Side-chain swaps in a minibinder against a peptidase S74 domain-containing protein

Target sequence, from a Bacillota peptidase S74 domain-containing protein: MQIGRKIYYELTIGDVVLTTLEKLNGINTTKEQDFAMYDALQAYSPEAIGVMQLEYGQYQSDFLTANSWKVDLETGSLIFNYPIFEQPLSIKVEQLESENTSLRSQVSQMETTISNQQSLIDELTLQLGHALLGGAL

Starting sequence of the 90-residue minibinder: SPFKDMVRRETAGLGFAEEDYQRFFGAVDRAAQIVIDNVGKEEWQVNAMLDEAFLEVKAKVPPPAGNVFTQYYKMYVDMMMEEWRPRAAQ

Backbone model:
């Protein structure tokens, strides 16, 4: 099942401590499991840390383009910080829209390429299979 | 590596530093080793190890390169875990 990002943040100031990666196919984890495994969380008391469970694909373009993000404690919403513009906003918006479109196209091509490059992954899988099984022969 | 070659080709016009590529490719190599070494673990443990293997890249490679590499890393990990699951079930 698809697993969205989790945002772990400090409850007092909204600063993000950890953002987990999305999983195309997996089983979601508990806060306790994540605290056991992630070094970044182990520096904190669990009671001092909130978690925001995102949906799979939620804010995809924002995570691709923002400099940083945090939780707004007043609204409970995620706030993204983008690069500061130095030139007329209309020019910068046009440039960023072009760059965003190019990056999104590259991501889509990667997803399609995975389906079409099964032979390359099959070769890596064979190498892994030999490493796991070949030692037994 | 076909994956590393693909990443270089698809990002060639973006001007990313070679040092940033090397940090990212180091994380890809660590991910492959984690998958090989942890067939006996539970999936949630392996996923957390894979996320942790990428944290150095997130900390040291600034946007936009770090953001783009995060997407490629997710893609790589998803593919590796689809291959890992059948082997871990044996």
């Amino acid at each position: 099942m698809q697993i969205g990002r989790k945002i772990y943040y400090e409850l007092t100031i909204g600063d993000v401590v950890l953002t987990t990666l999305e999983k195309l196919n997996g089983i979601n984890t508990t806060k306790e499991q994540d605290f056991a495994m992630y070094d970044a969380l182990q520096a904190y008391s669990p009671e001092a840390i909130g978690v925001m469970q995102l949906e799979y694909g939620q804010y995809q373009s924002d995570f691709l383009t923002a400099n940083s993000w945090k939780v707004d404690l007043e609204t409970g919403s995620l706030i993204f910080n983008y690069p500061i513009f130095e030139q007329p906003l209309s020019i910068k918006v046009e440039q960023l829209e072009s760059e965003n479109t190019s990056l999104r196209s590259q991501v889509s091509q990667m997803e399609t390429t995975i389906s079409n490059q099964q032979s390359l992954i099959d070769e890596l899988t064979l190498q892994l299979g030999h490493a796991l099984l070949g030692g037994a022969l | 590596s076909p994956f590393k070659d693909m990443v270089r080709r698809e990002t060639a016009g973006l001007g990313f530093a070679e040092e940033d590529y090397q940090r990212f490719f180091g994380a890809v190599d660590r991910a492959a080793q984690i998958v090989i070494d942890n067939v006996g673990k539970e999936e949630w443990q392996v996923n957390a190890m894979l996320d942790e293997a990428f944290l150095e890249v997130k900390a040291k490679v600034p946007p936009p390169a770090g953001n783009v590499f995060t997407q490629y890393y997710k893609m790589y990990v998803d593919m590796m875990m689809e291959e890992w699951r059948p082997r871990a079930a044996q």

The target site includes a strand and loop spanning L18 to I27, a patch around M37, Y38 and D39, and a helix end around F63 and L64. The binder's third helix faces the M37 patch, its fourth begins beside target L64, and both reach the strand and loop. All structures and binding outcomes here are computed, not measured. Swaps are always in the binder, and target residues are marked as such.

The first design makes K74E and V77S in the fourth helix, and predicted binding rises sharply. E74 trades lysine's hydrogen bond to target Y56 for a salt bridge with target R5, contact with target L21 and a hydrogen bond to the backbone of target E22, despite that residue's like charge. S77 grazes target K23, where valine had no steady contact. The binder also shifts, and neither swap can be credited alone. Both enter the working design.

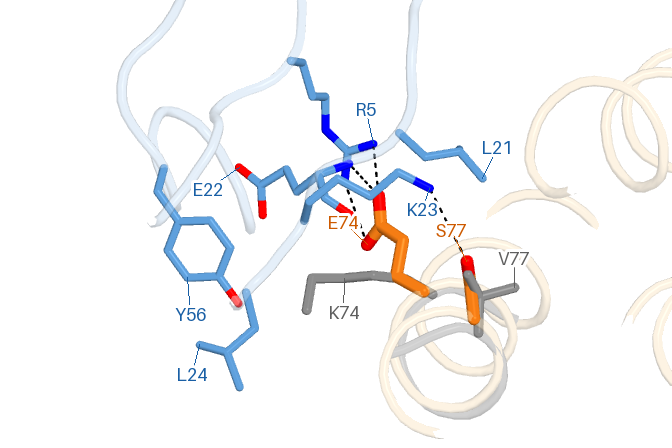
K74E and V77S near target R5, L21, E22, K23 and Y56, with old side chains gray, new ones orange and target residues blue. The close-ups each come from a single predicted structure, whose polar contacts are dashed; only those that persist from model to model count as bonds in the text.

In silico, E43F, L55I and N67I should greatly lower affinity. In the working design, E43 and L55 of the third helix rest on target I27 and Y38, while binder N67 hydrogen-bonds to the backbone of target F63, L64 and A66. An isoleucine side chain cannot make those bonds, but the variant has no reliable pose, so the cause is uncertain.

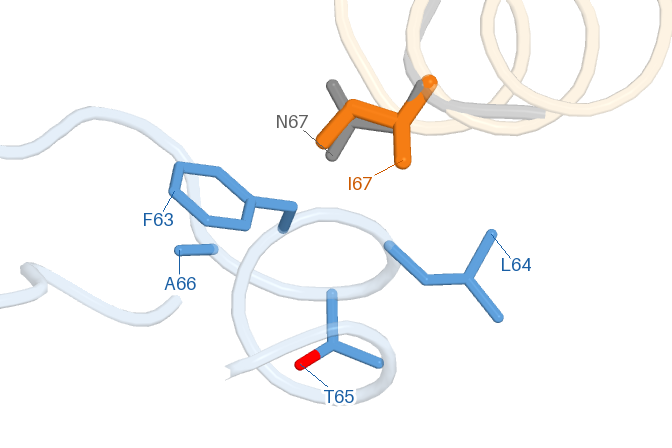
N67I laid onto the earlier pose, beside target F63 to A66.

With W44Y and E74R, predicted binding seems weaker than for the working design. Y44, in the third helix, keeps target Q33 and M37 but loses target T29. R74 pairs with target E22 instead of R5 and hydrogen-bonds to target Y56, while binder F54 leaves target L21. This design alone cannot separate the swaps.

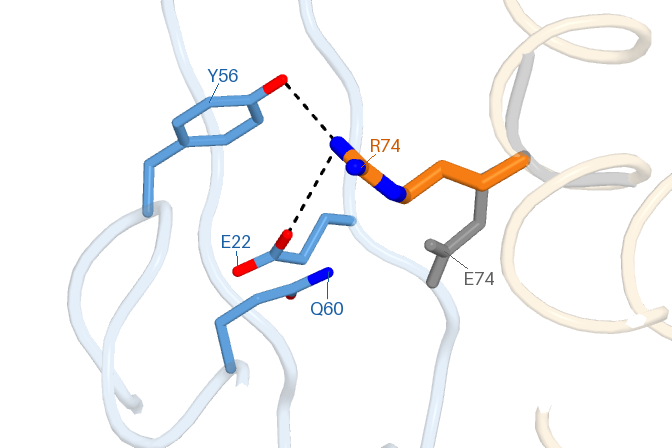
E74R with target E22, Y56 and Q60.

My guess from the model is that L55M leaves binding about unchanged. The longer, flexible methionine keeps target Y38 and also reaches target L18 and L21. The added contact brings no clear benefit, and L55 stays.

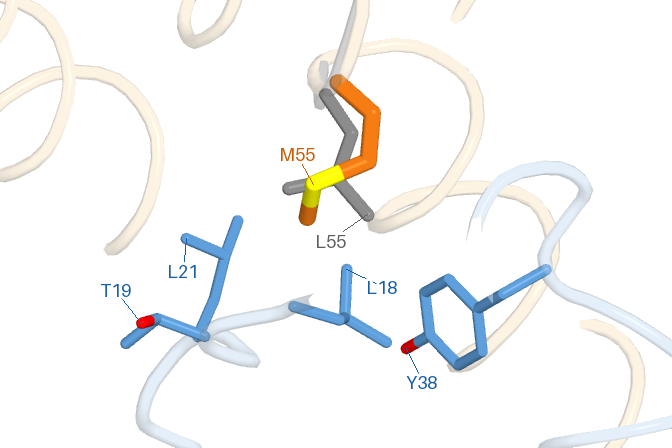
L55M among target L18, L21 and Y38.

The next design tries D51L, E74H and E82S, and modelled binding drops steeply. The swaps remove acids that form salt bridges with target K23 (D51) and R5 (E74) and hydrogen bonds with target Y38 (D51) and N25 (E82). Losing this polar network is a plausible cause, though the variant cannot be placed with confidence.

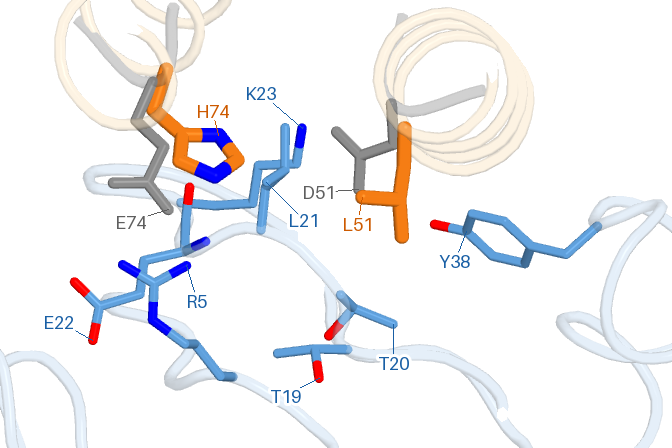
D51L and E74H laid onto the earlier pose, near target R5, L21, K23 and Y38.

N67L alone should lower computed affinity considerably. Leucine still touches target L64, but the hydrogen bonds to the target backbone disappear, as do contacts of binder P63 with target N67 and binder W44 with target T29. Since the side chains are similar in size, asparagine's amide is probably what suits the exposed backbone at this helix end.

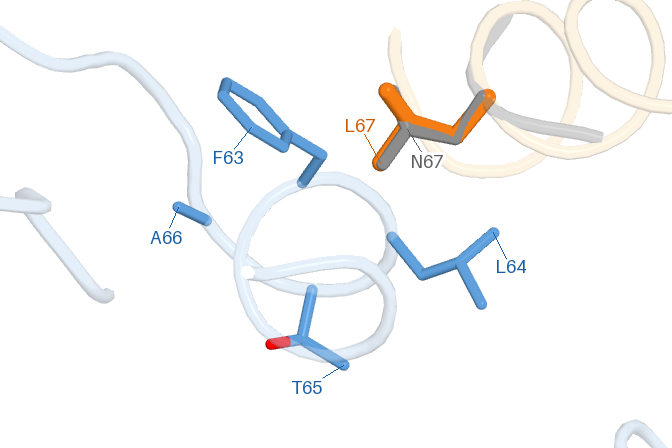
N67L beside target F63, L64 and A66.

Predicted binding for E43K, E74M and D78E seems far below the working design's. M74 stays against target L21 and E22 but loses the salt bridge to target R5. K43 and the longer E78 gain hydrogen bonds to the backbone of target N25, while the binder shifts and its F54 leaves target L21. The new bonds may come at the price of a poorer overall fit.

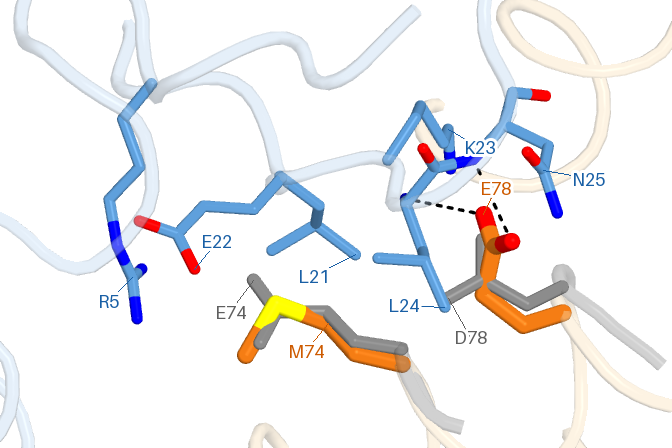
D78E and E74M with target R5 and L21 to N25.

I expect from the model that S77W weakens binding greatly. Where serine only brushes target K23, tryptophan lies against target L21 and K23. Meanwhile binder E52 loses target D39 and binder L55 loses target Y38, suggesting that the bulky ring disturbs the seating of the third helix.

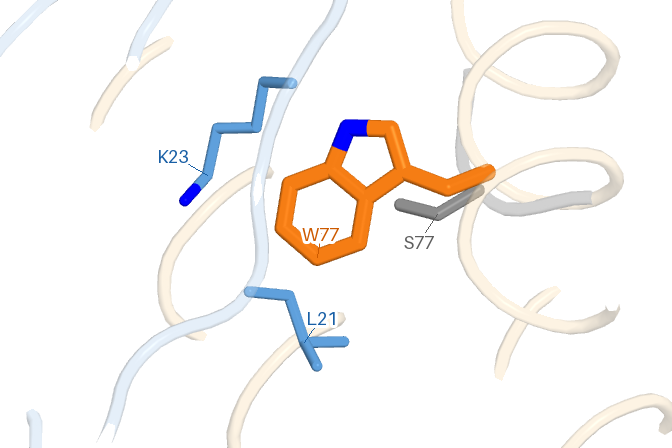
S77W beside target L21 and K23.

With E52R and F54P in the third helix, binding falls sharply in the model. R52 hydrogen-bonds to the backbone of target M37 rather than D39, and P54 keeps little of phenylalanine's contact with target L21. Proline also tends to disrupt helices, making it a reasonable suspect, though its effect is not isolated.

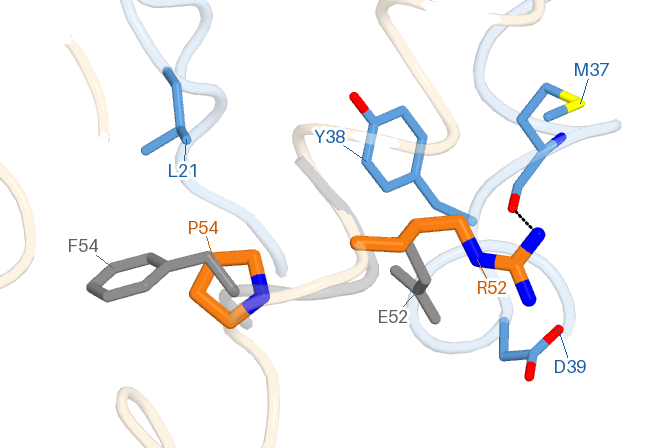
E52R and F54P with target L21, M37, Y38 and D39.

In silico, N47F and E74K should scarcely alter affinity. F47, in the third helix, rests on target K23 as asparagine does. K74 returns to target Y56, the binder shifts, and the salt bridges to target R5 and K23 are lost. E74 thus appears replaceable here, perhaps because S77 supplies much of the earlier gain or because F47 compensates. Neither swap is kept.

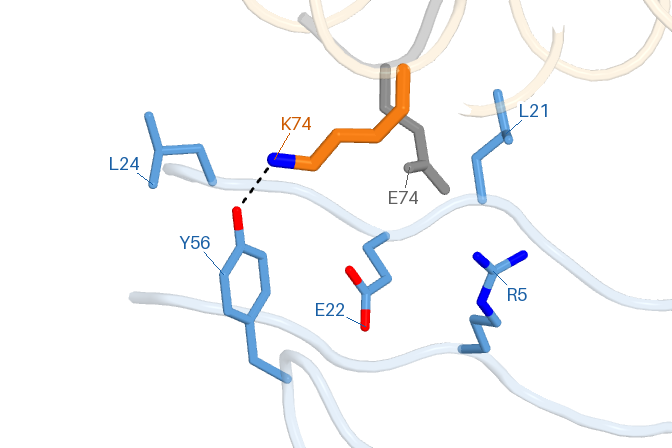
E74K near target R5, E22 and Y56.

For D51F, N67L and E74H, computed binding seems far weaker than for the working design. No dependable pose emerges to show new contacts. N67L is very costly alone and could suffice, so this says little about removing the acids facing target K23 and R5.

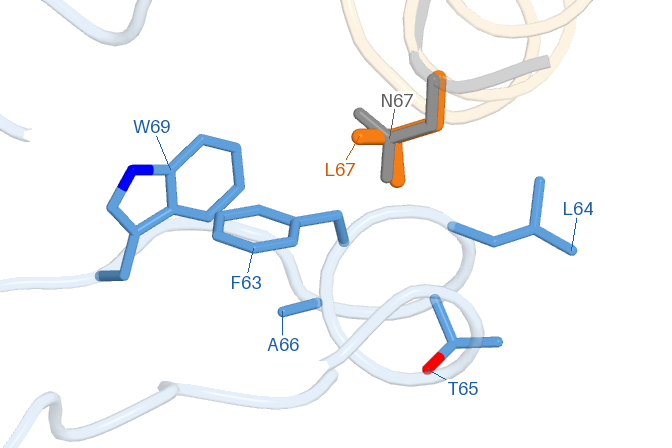
N67L laid onto the earlier pose, near target F63 to A66 and W69.

My reading of the prediction is that E74S and R85L weaken binding substantially. The short S74 loses target R5 and hardly reaches target L21 and E22. Late in the fourth helix, L85 loses arginine's hydrogen bond to the backbone of target N25, and binder E82 releases that residue too. Either swap could be responsible.

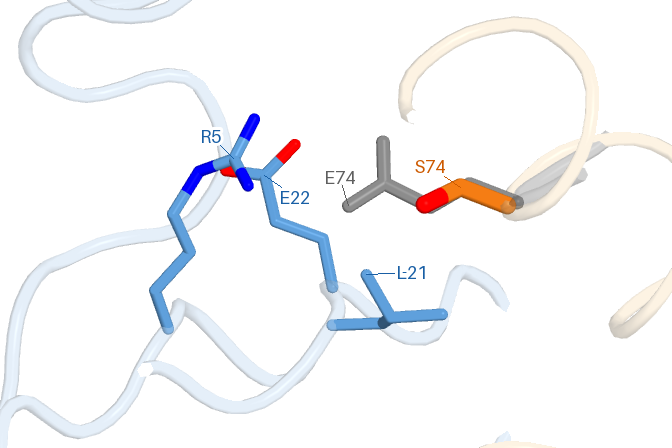
E74S with target R5, L21 and E22.

Next comes W44Y alone, and modelled binding rises. The smaller ring gives up target T29 but keeps target Q33 and M37. Binder Q45, E52 and R85 gain packing against target M37, Y38 and N25 respectively, perhaps reflecting a closer fit. This also points to E74R as the liability in their earlier pairing. Y44 joins the working design.

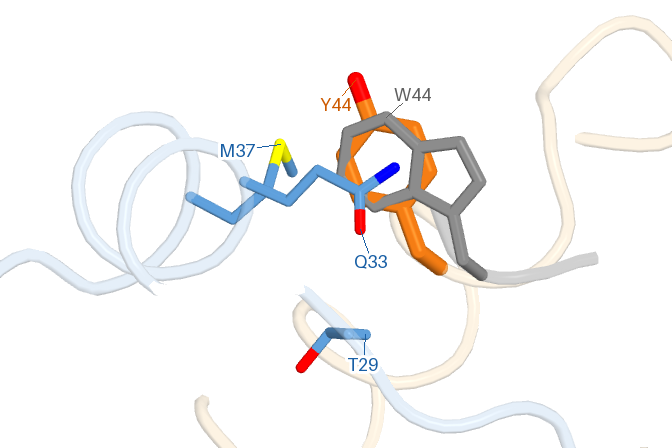
W44Y beside target T29, Q33 and M37.

Together, Y44W, E52N and P63V should raise predicted affinity. N52 keeps the hydrogen bond to the backbone of target D39, adds one to that of target M37, and removes a negative charge beside target D39. W44 keeps tyrosine's partners, and V63, in a loop, touches target N67 as proline does. Relief of repulsion is a plausible explanation, but no swap is isolated. All three are carried forward.

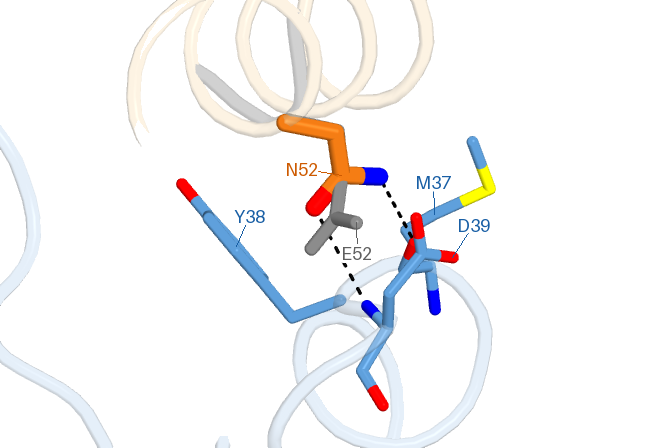
E52N with target M37, Y38 and D39.

Modelled binding for N52S seems lower than for the new working design. Serine loses the backbone hydrogen bonds and only skims target M37 and Y38, while binder M49 leaves target M37. Serine is also neutral, so asparagine's reach and amide probably matter beyond its lack of charge.

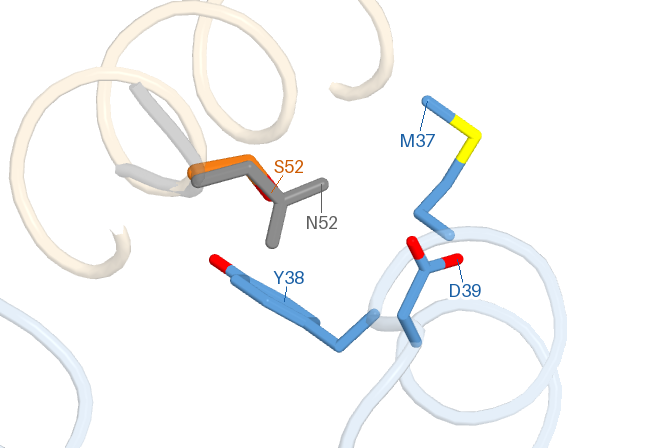
N52S beside target M37, Y38 and D39.

My expectation from the model is that N52S, Y72F and E82D weaken binding severely. S52 again loses its bonds, and the shorter D82 no longer hydrogen-bonds to target N25. That may explain the larger drop, although position 72, with no steady target contact before or after, could act within the binder.

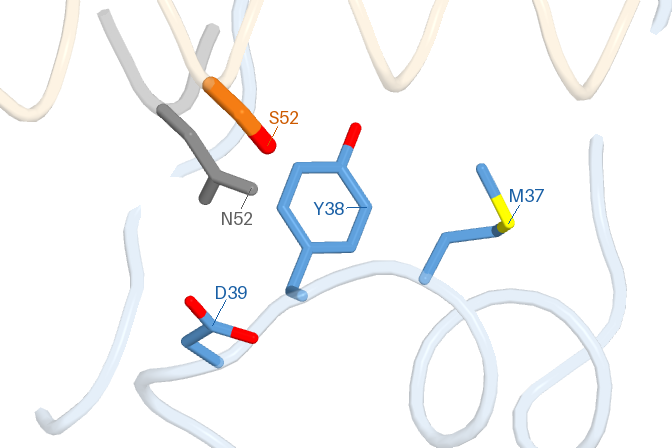
N52S with target M37 to D39.

The next design tries N47T, and predicted binding holds about steady. Threonine, another small polar residue, lies against target K23 as asparagine does. N47 stays.

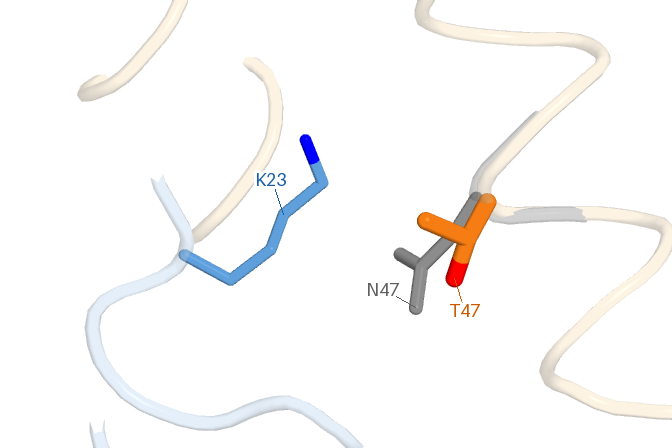
N47T beside target K23.

In silico, P2Y and W44Y should leave affinity much the same. Position 2, in the first helix, has no lasting target contact either way, and both rings at 44 meet target Q33 and M37. The contacts do not explain why tyrosine's earlier advantage is absent, and neither swap is kept.

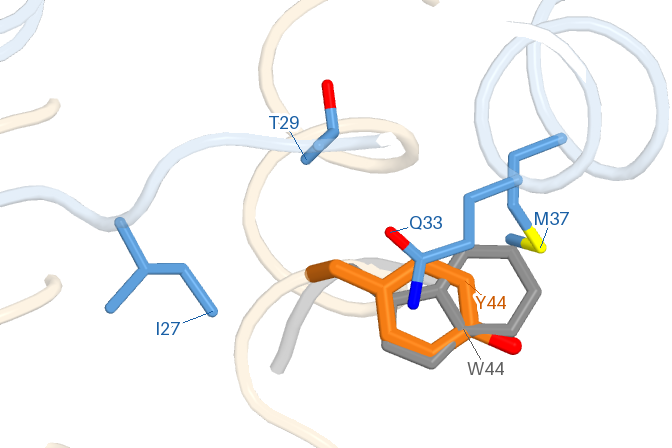
W44Y near target I27, T29, Q33 and M37.

The best design overall carries E52N, P63V, K74E and V77S, and is predicted to bind far better than the start.

Its sequence: SPFKDMVRRETAGLGFAEEDYQRFFGAVDRAAQIVIDNVGKEEWQVNAMLDNAFLEVKAKVPVPAGNVFTQYYEMYSDMMMEEWRPRAAQ

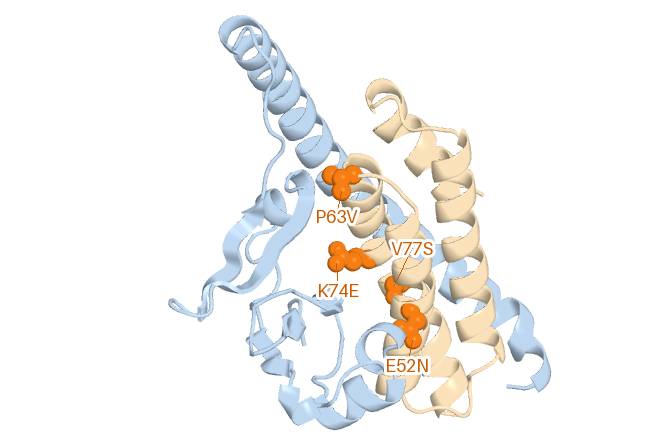
The final complex, with the target pale blue, the binder pale orange and side chains that differ from the start as orange spheres.

For this target, the predictions favor a binder whose polar side chains reach exposed backbone. The clearest cases are asparagine at 67, for target F63, L64 and A66, and at 52, for target M37 and D39. Around these, tryptophan or tyrosine at 44 covers target Q33 and M37, F54 and Y73 rest on target L21, and a small serine fits at 77. With less certainty, since they change only in combination, the predictions favor keeping D51 for target K23 and Y38, and D78, E82 and R85 for target L24 and N25. Glutamate at 74 pairs with target R5, though lysine serves alongside F47, and positions 47 and 55 tolerate some change.

The predictions argue against leucine at 67, a bulky ring at 77, serine at 52, arginine at 74 and probably proline within the third helix. They favor judging each added contact by what it costs elsewhere in the interface.